The target is a phage protein from Chloroflexota, possibly a single domain of a longer chain. Its site is a helical surface where nonpolar side chains lie among charged and polar ones.

Target sequence: MSVQENVLRAAEDGIKTLLNQAFAEKFTFDPITVEATIDHYGEDNLNIVVVYDGDCNQLDPEKLNRVSTELASILAVFGFHNMPTESYIDKKEYPEWVALMSQAPWEQED

The binder is a nanobody, which starts as: QVQLQESGGGLVQPGGSLRLSCAASGTISKFILMGWYRQAPGKERELVASIFISGNTYYAESVEGRFTISRDNVKNTLYLQMNSLKPEDTAMYYCRDDVRGSWGQGTQVTVSS

Computed backbone of the complex, before any changes:
């Protein structure tokens, strides 16, 4: 079954809430985008991109892992059991990242 | 660990209303996602409604427009307002902390003439 709108909403609400609670306003996380994807096995999945503003050395990997685990629990409520792909992009790098992702594949890396 | 206790169930005629309550031993303002579930005899437990700490709500299609989930952070209580009840709403109703996995003991709702 394709990814339902409730799952997309829950992922967006869930990850925003979890990140803000975990990092106690040491960071801002904006924008956050959630898109339905198909993985390389042909299964439905989610791609989540989080743009952060803050000291990357304080982006504690153990807190991020806990965020991912708790997000999985939230998504399971709505019948989604795959682990989303999560990308964390430094706000300073985000314009270049957006430009790269908008190129046709043959234009990238050269 | 958090303790959850449901109340407010009972016997009601079709078209009637009930309000379920779920009292938490901890502060529910820290619960990221809370939900009401139900289990009818011979069936699996199913999600009825969920509410995020942000206030965003989600409803099963079978209850949308008839049920309203809410939370009261002062009283530390989760609610389910059930209107326009139908016989198929008959079930044991449970509240849950969806992140931590804690369940209440359940409260019976029976809709019968």
């Amino acid at each position: 079954m394709s990814v339902q709108e409730n799952v997309l909403r829950a992922a967006e609400d869930g990850i925003k809430t979890l990140l803000n609670q975990a990092f106690a306003e040491k960071f801002t996380f904006d924008p956050i985008t959630v898109e339905a994807t198909i993985d390389h096995y042909g299964e439905d999945n989610l791609n989540i991109v989080v743009v952060y503003d803050g000291d990357c050395n304080q982006l504690d990997p153990e807190k991020l892992n806990r965020v991912s685990t708790e997000l999985a629990s939230i998504l399971a409520v709505f019948g989604f059991h795959n682990m989303p792909t999560e990308s964390y992009i430094d706000k300073k790098e985000y314009p270049e990242w957006v430009a790269l992702m908008s190129q046709a594949p043959w234009e990238q890396e050269d | 660990q958090v303790q959850l206790q449901e109340s407010g169930g009972g016997l009601v005629q079709p078209g009637g209303s009930l309000r379920l309550s779920c009292a938490a031993s901890g502060t529910i303002s820290k619960f990221i996602l809370m939900g009401w579930y139900r289990q009818a005899p011979g069936k699996e437990r199913e999600l009825v409604a969920s509410i995020f700490i942000s206030g965003n709500t989600y409803y099963a299609e079978s209850v949308e427009g008839r049920f309203t989930i809410s939370r009261d952070n002062v009283k530390n209580t989760l609610y389910l307002q059930m209107n326009s009840l139908k016989p198929e709403d008959t079930a044991m109703y449970y509240c849950r902390d969806d992140v931590r996995g804690s369940w209440g003991q359940g409260t019976q709702v029976t809709v019968s003439s």

All structures and binding outcomes here are computed predictions, and none comes from an assay. Numbering runs sequentially along each chain and follows no antibody scheme. Each mutant is made from, and compared with, the template, meaning the best design so far.

At the start, the binder's CDR1 rests on target Thr17, Leu18, Gln21, Ile74 and Val77. CDR2 reaches target Asn6, Arg9, Ala10, Asp13, Ile74 and Phe78, while Arg100 in CDR3 forms a salt bridge with target Glu70.

Against the template, the p.Phe52Asn/p.Thr57Ile mutant loses on predicted affinity. In CDR2, Phe52 lies against target Ala10, Asp13 and Ile74, and the backbone of Thr57 hydrogen-bonds to target Arg9. The mutant has no reliable pose. Lost nonpolar packing is a plausible cause, though either swap could be responsible.

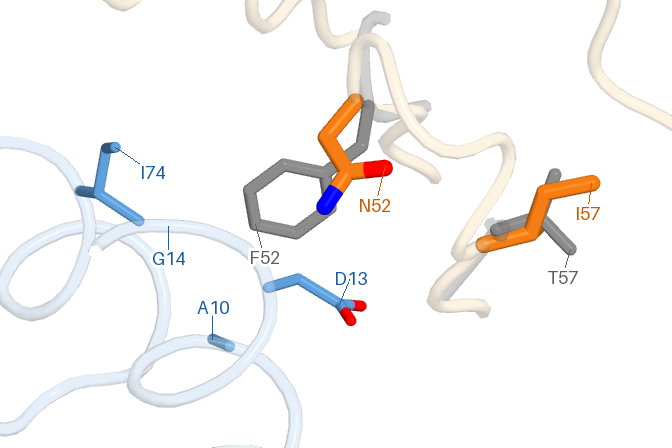
The p.Phe52Asn/p.Thr57Ile mutant is laid onto the template's pose, with old side chains gray, new ones orange, and target Ala10, Asp13 and Ile74 blue. Only one of the repeated predictions is pictured each time, with dashes for its possible hydrogen bonds; some don't hold up in repeat predictions, and the text doesn't count them.

Introducing p.Phe52Trp/p.Val99Asn lowers the binder's predicted affinity. The swaps enlarge the ring at 52 and put an amide where CDR3's Val99 meets target Glu70 and Ile74. With no dependable pose, crowding and lost hydrophobic contact both remain possible.

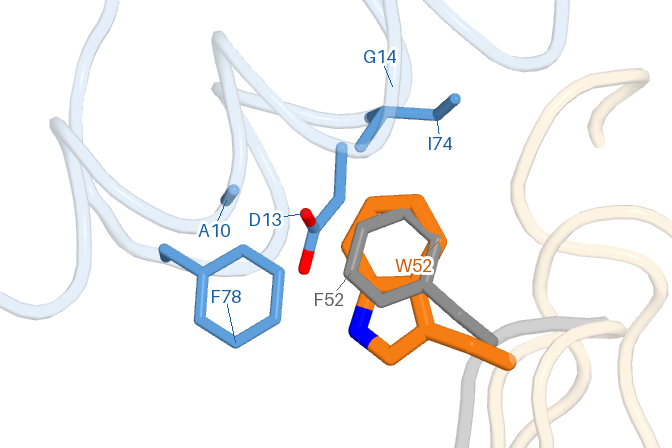
The p.Phe52Trp swap is shown with target Ala10, Asp13, Ile74 and Phe78.

In the p.Phe52Val mutant, modelled recognition of the target is poorer than in the template. Its placement is uncertain, but short, branched valine may fail to span target Ala10, Asp13 and Ile74. Hydrophobicity alone appears insufficient.

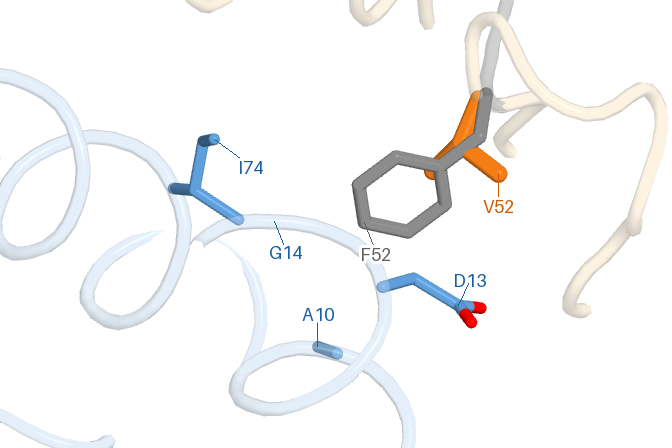
The p.Phe52Val swap is overlaid on the template's pose near target Ala10, Asp13 and Ile74.

The p.Lys30Ser/p.Phe52Met pair seems to help predicted binding, and this mutant becomes the template. In CDR1, Lys30 has no steady contact, whereas Ser30 grazes target Gln21. Met52 keeps only the contact with target Asp13, and binder Ile53 now reaches target Thr17. Flexible methionine may let the loop settle differently, but neither swap is tested alone.

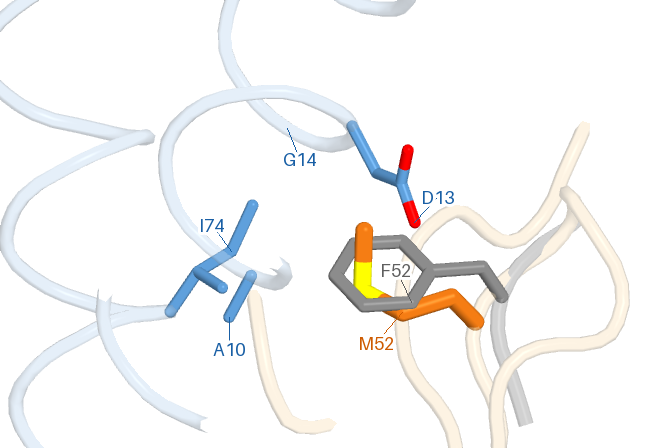
The p.Phe52Met swap appears beside target Ala10, Asp13 and Ile74.

Against the new template, p.Leu33Asn/p.Ile53Val loses heavily on computed affinity. CDR1's Leu33 covers target Ile74, Val77 and Phe78, a nonpolar patch where an amide would probably be costly to bury. Shortening Ile53 may also loosen its hold on target Thr17, though no credible pose emerges to show this.

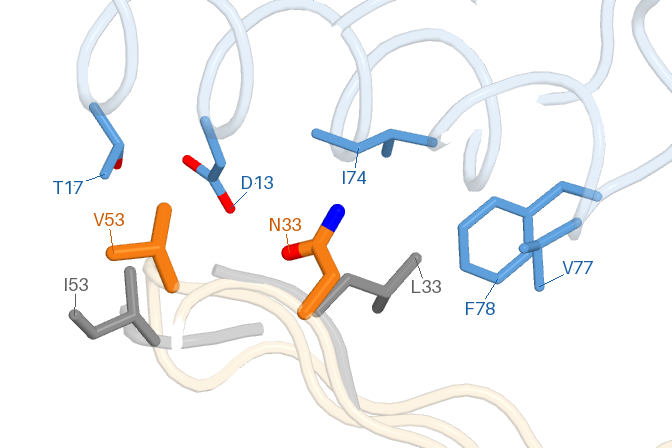
The p.Leu33Asn/p.Ile53Val mutant is superposed on the template's pose by target Thr17, Ile74, Val77 and Phe78.

Introducing p.Ser30Pro/p.Asp98Thr sharply lowers expected affinity. Ser30 only brushes target Gln21, and CDR3's Asp98 leans on target Val77. These modest contacts do not explain so large a loss, and the mutant cannot be placed reliably.

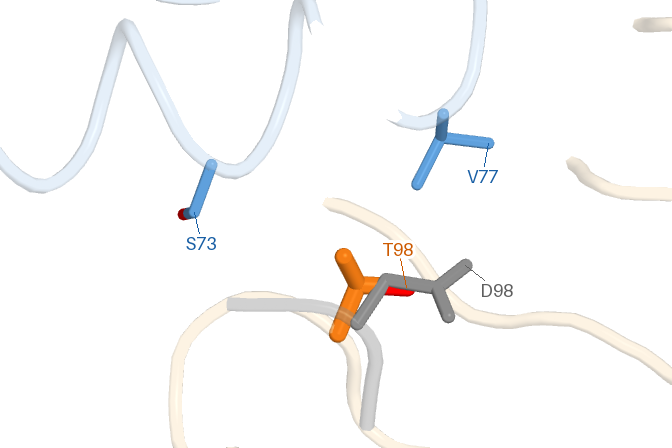
The p.Asp98Thr swap is drawn with target Ser73 and Val77.

In the p.Met52His mutant, predicted recognition is far poorer. Met52 rests against target Asp13, while the histidine's position is unresolved. A rigid, polar ring presumably suits this spot less well than a pliable, nonpolar chain.

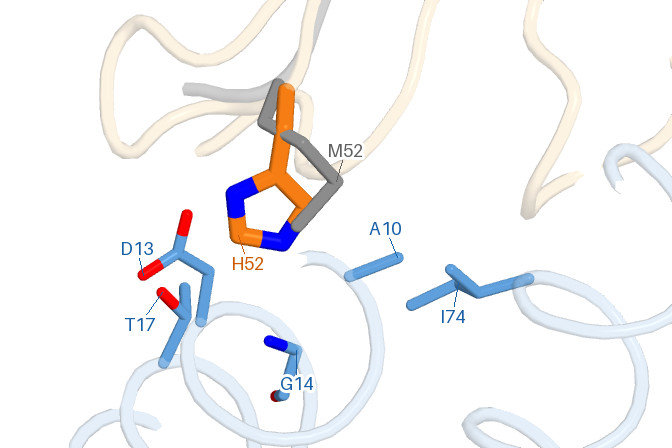
The p.Met52His swap is laid onto the template's pose near target Ala10, Asp13 and Ile74.

The p.Tyr58Val swap seems to help modelled binding greatly and is carried forward. In CDR2, Tyr58 touches target Asn6 and Phe78 and hydrogen-bonds to the backbone of target Ala10, whereas Val58 touches only Phe78. Binder Met52, however, gains target Ala10, Ile74 and Phe78. Removing the ring probably lets methionine seat more fully, outweighing the loss of Ile53's contact with target Thr17 and Asn56's hydrogen bond to target Asp13.

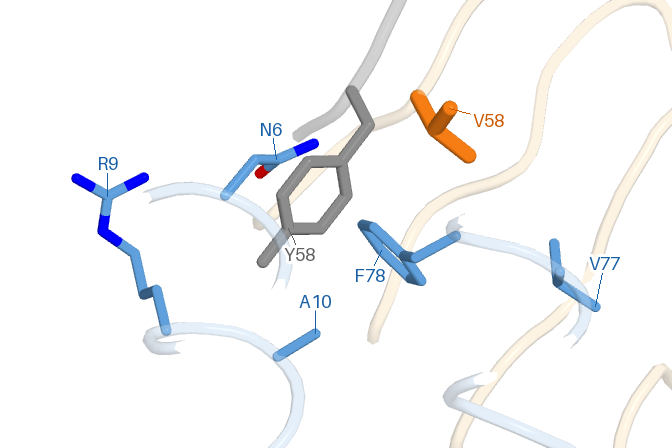
The p.Tyr58Val swap is shown with target Asn6, Ala10 and Phe78.

Against this template, p.Ile32Asp loses by a wide margin on predicted affinity. CDR1's Ile32 nestles against target Thr17, Leu18 and Gln21. The mutant finds no convincing pose, possibly because a carboxylate here must shed water without an opposite charge to repay it.

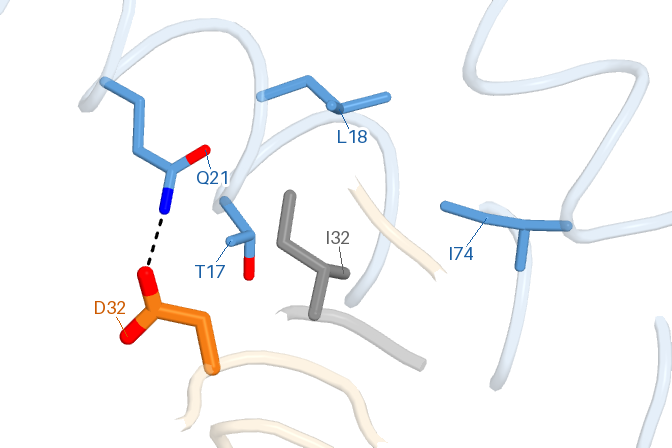
The p.Ile32Asp swap appears with target Thr17, Leu18 and Gln21.

Introducing p.Ser30Asn/p.Ser50Met greatly lowers computed affinity. In the template, Ser30 now hydrogen-bonds to target Gln21, and CDR2's Ser50 just reaches target Val77. Methionine may overfill that space, but without a trustworthy pose or separate swaps the cause stays open.

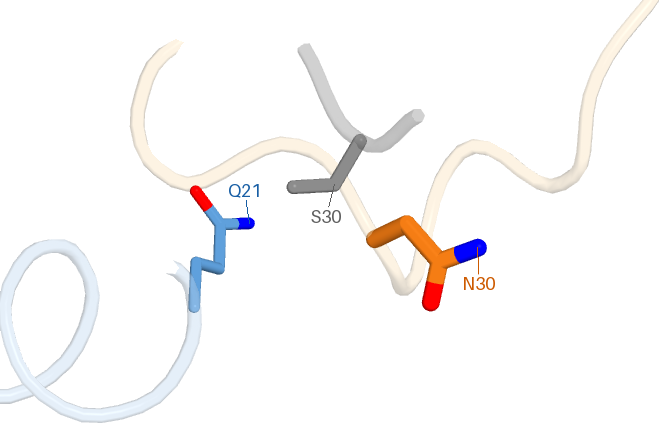
The p.Ser30Asn swap is drawn beside target Gln21.

In the p.Asn56Tyr mutant, modelled recognition is poorer. CDR2's Asn56 hydrogen-bonds to the side chain and backbone of target Asn6 and touches target Phe78. Tyrosine lies against both and against target Arg9, but those hydrogen bonds vanish, as does the one from binder Thr57's backbone to Asn6. The added packing apparently fails to compensate.

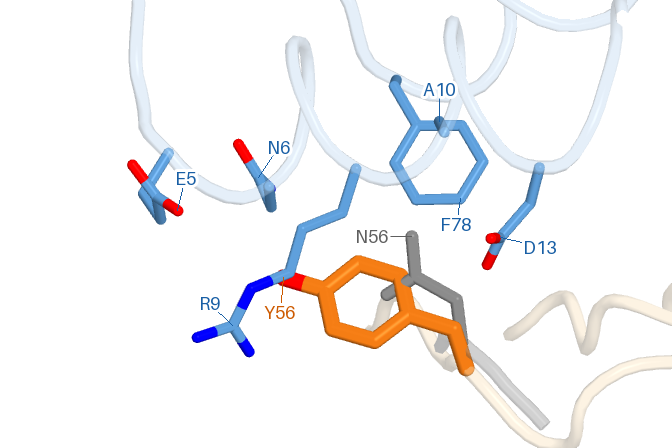
The p.Asn56Tyr swap is shown with target Asn6, Arg9 and Phe78.

The p.Leu33Gln/p.Thr57Tyr pair seems to hurt predicted binding severely, and its pose is unreliable. Thr57 holds target Asn6 through its backbone, which tyrosine could in principle still do. Suspicion therefore falls on Gln33, another amide replacing leucine at target Ile74, Val77 and Phe78, though its effect is not isolated.

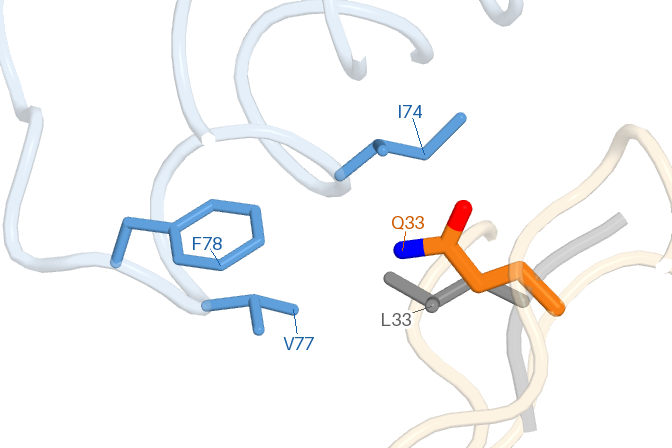
The p.Leu33Gln swap appears beside target Ile74, Val77 and Phe78.

Against the template, p.Ile32Ser/p.Asn56Leu roughly ties on expected affinity and is not kept. Ser32 trades isoleucine's packing for a hydrogen bond to target Gln21, while binder Ser30 loses its own. Leu56 lies against target Arg9, Ala10 and Phe78, the bonds from binder positions 56 and 57 to target Asn6 disappear, and binder Ile53 regains target Thr17. Gains and losses may cancel.

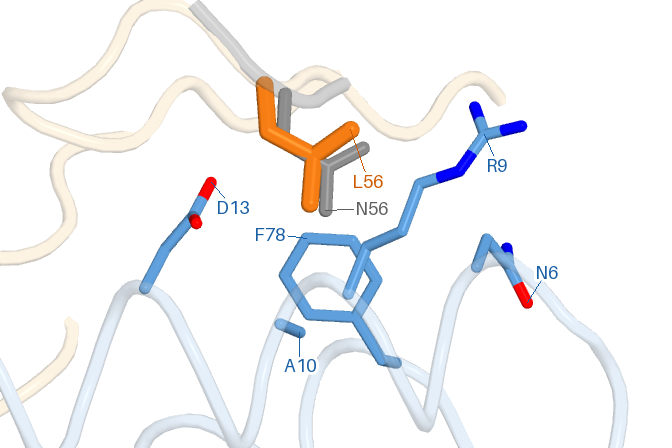
The p.Asn56Leu swap is drawn with target Asn6, Arg9, Ala10 and Phe78.

Introducing p.Met52His/p.Asn56Ser steeply lowers predicted affinity and leaves no secure pose. The swaps replace the methionine spanning target Ala10, Asp13, Ile74 and Phe78, and shorten the side chain bonded to target Asn6. Histidine's earlier result suggests it could account for much of the loss.

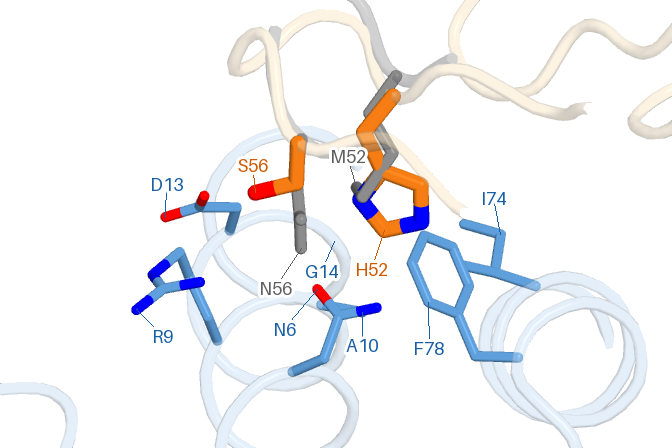
The p.Met52His/p.Asn56Ser mutant is overlaid on the template's pose near target Asn6, Ala10, Asp13 and Phe78.

In the p.Ile32Pro/p.Thr57Phe mutant, computed recognition is improved, and both swaps enter the template. Pro32 keeps target Thr17 and Leu18 but releases Gln21. Phe57 lacks threonine's backbone bond to target Asn6 and only skims Phe78. Binder Asn56 now hydrogen-bonds to target Asp13 and the backbone of Arg9, so the gain may reflect a repositioning caused by either swap.

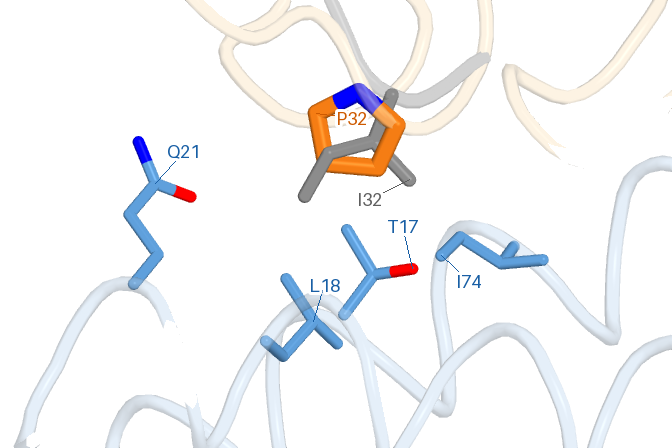
The p.Ile32Pro swap is shown with target Thr17, Leu18 and Gln21.

The p.Leu33Phe/p.Ser50Met pair seems to hurt modelled binding badly. Leu33 sits on target Ile74 and Val77, with Ser50 grazing the latter. No firm pose results, but both swaps add bulk near the same valine, which suggests crowding.

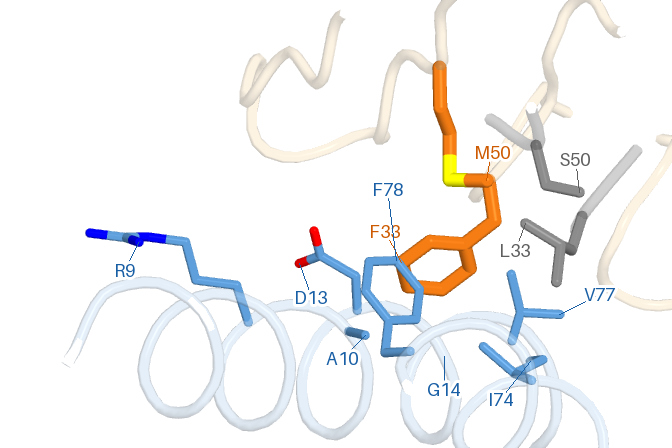
The p.Leu33Phe/p.Ser50Met swaps appear with target Ile74, Val77 and Phe78.

Against the template, p.Pro32Leu/p.Val58Tyr loses heavily on predicted affinity. Pro32 meets target Thr17 and Leu18, and Val58 meets target Phe78, while the mutant's contacts are uncertain. Restored tyrosine may displace binder Met52, although leucine could contribute.

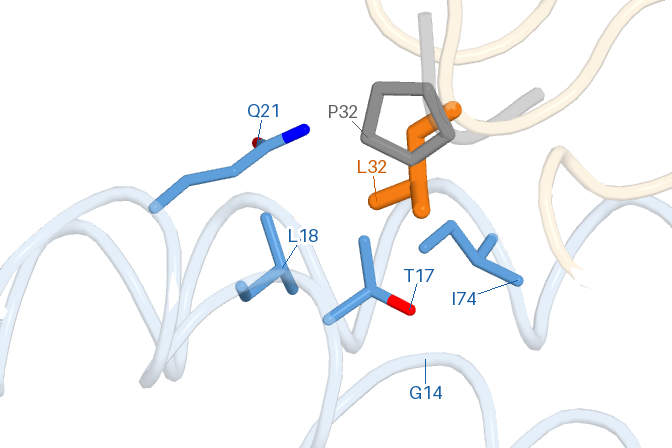
The p.Pro32Leu swap is drawn beside target Thr17, Leu18 and Gln21.

The best design overall carries p.Lys30Ser/p.Ile32Pro/p.Phe52Met/p.Thr57Phe/p.Tyr58Val. It has a confidently modelled interface and is predicted to bind far better than the starting nanobody.

Final sequence: QVQLQESGGGLVQPGGSLRLSCAASGTISSFPLMGWYRQAPGKERELVASIMISGNFVYAESVEGRFTISRDNVKNTLYLQMNSLKPEDTAMYYCRDDVRGSWGQGTQVTVSS

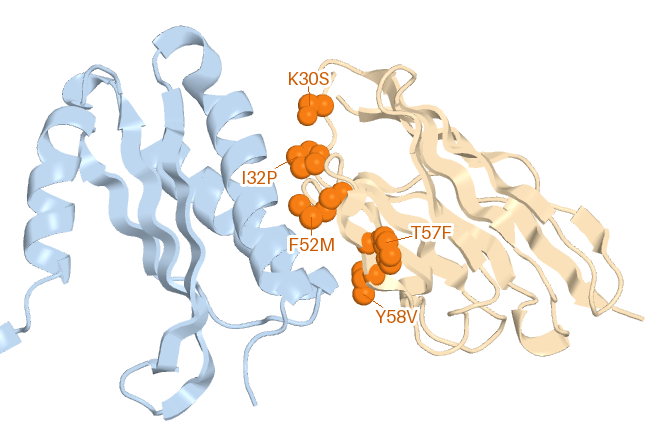
The final complex shows the target in pale blue and the binder in pale orange, with side chains changed from the start as orange spheres.

For this target, the predictions favor closely fitted nonpolar side chains over Ala10, Ile74, Val77 and Phe78. The binder supplies leucine at 33, long and flexible methionine at 52, and compact valine at 58, the clearest single gain. Framework Leu47 and CDR3's Asp98 and Val99 complete that cover. An uncharged residue at binder position 32, here proline, suits target Thr17 and Leu18, while polar binder Ser54 and Asn56 offer hydrogen bonds to target Asp13.

In the binder, the predictions disfavor aspartate at 32, valine or histidine at 52, and tyrosine at 56 or 58. On the weaker evidence of paired swaps, they also argue against amides or phenylalanine at 33 and methionine at 50.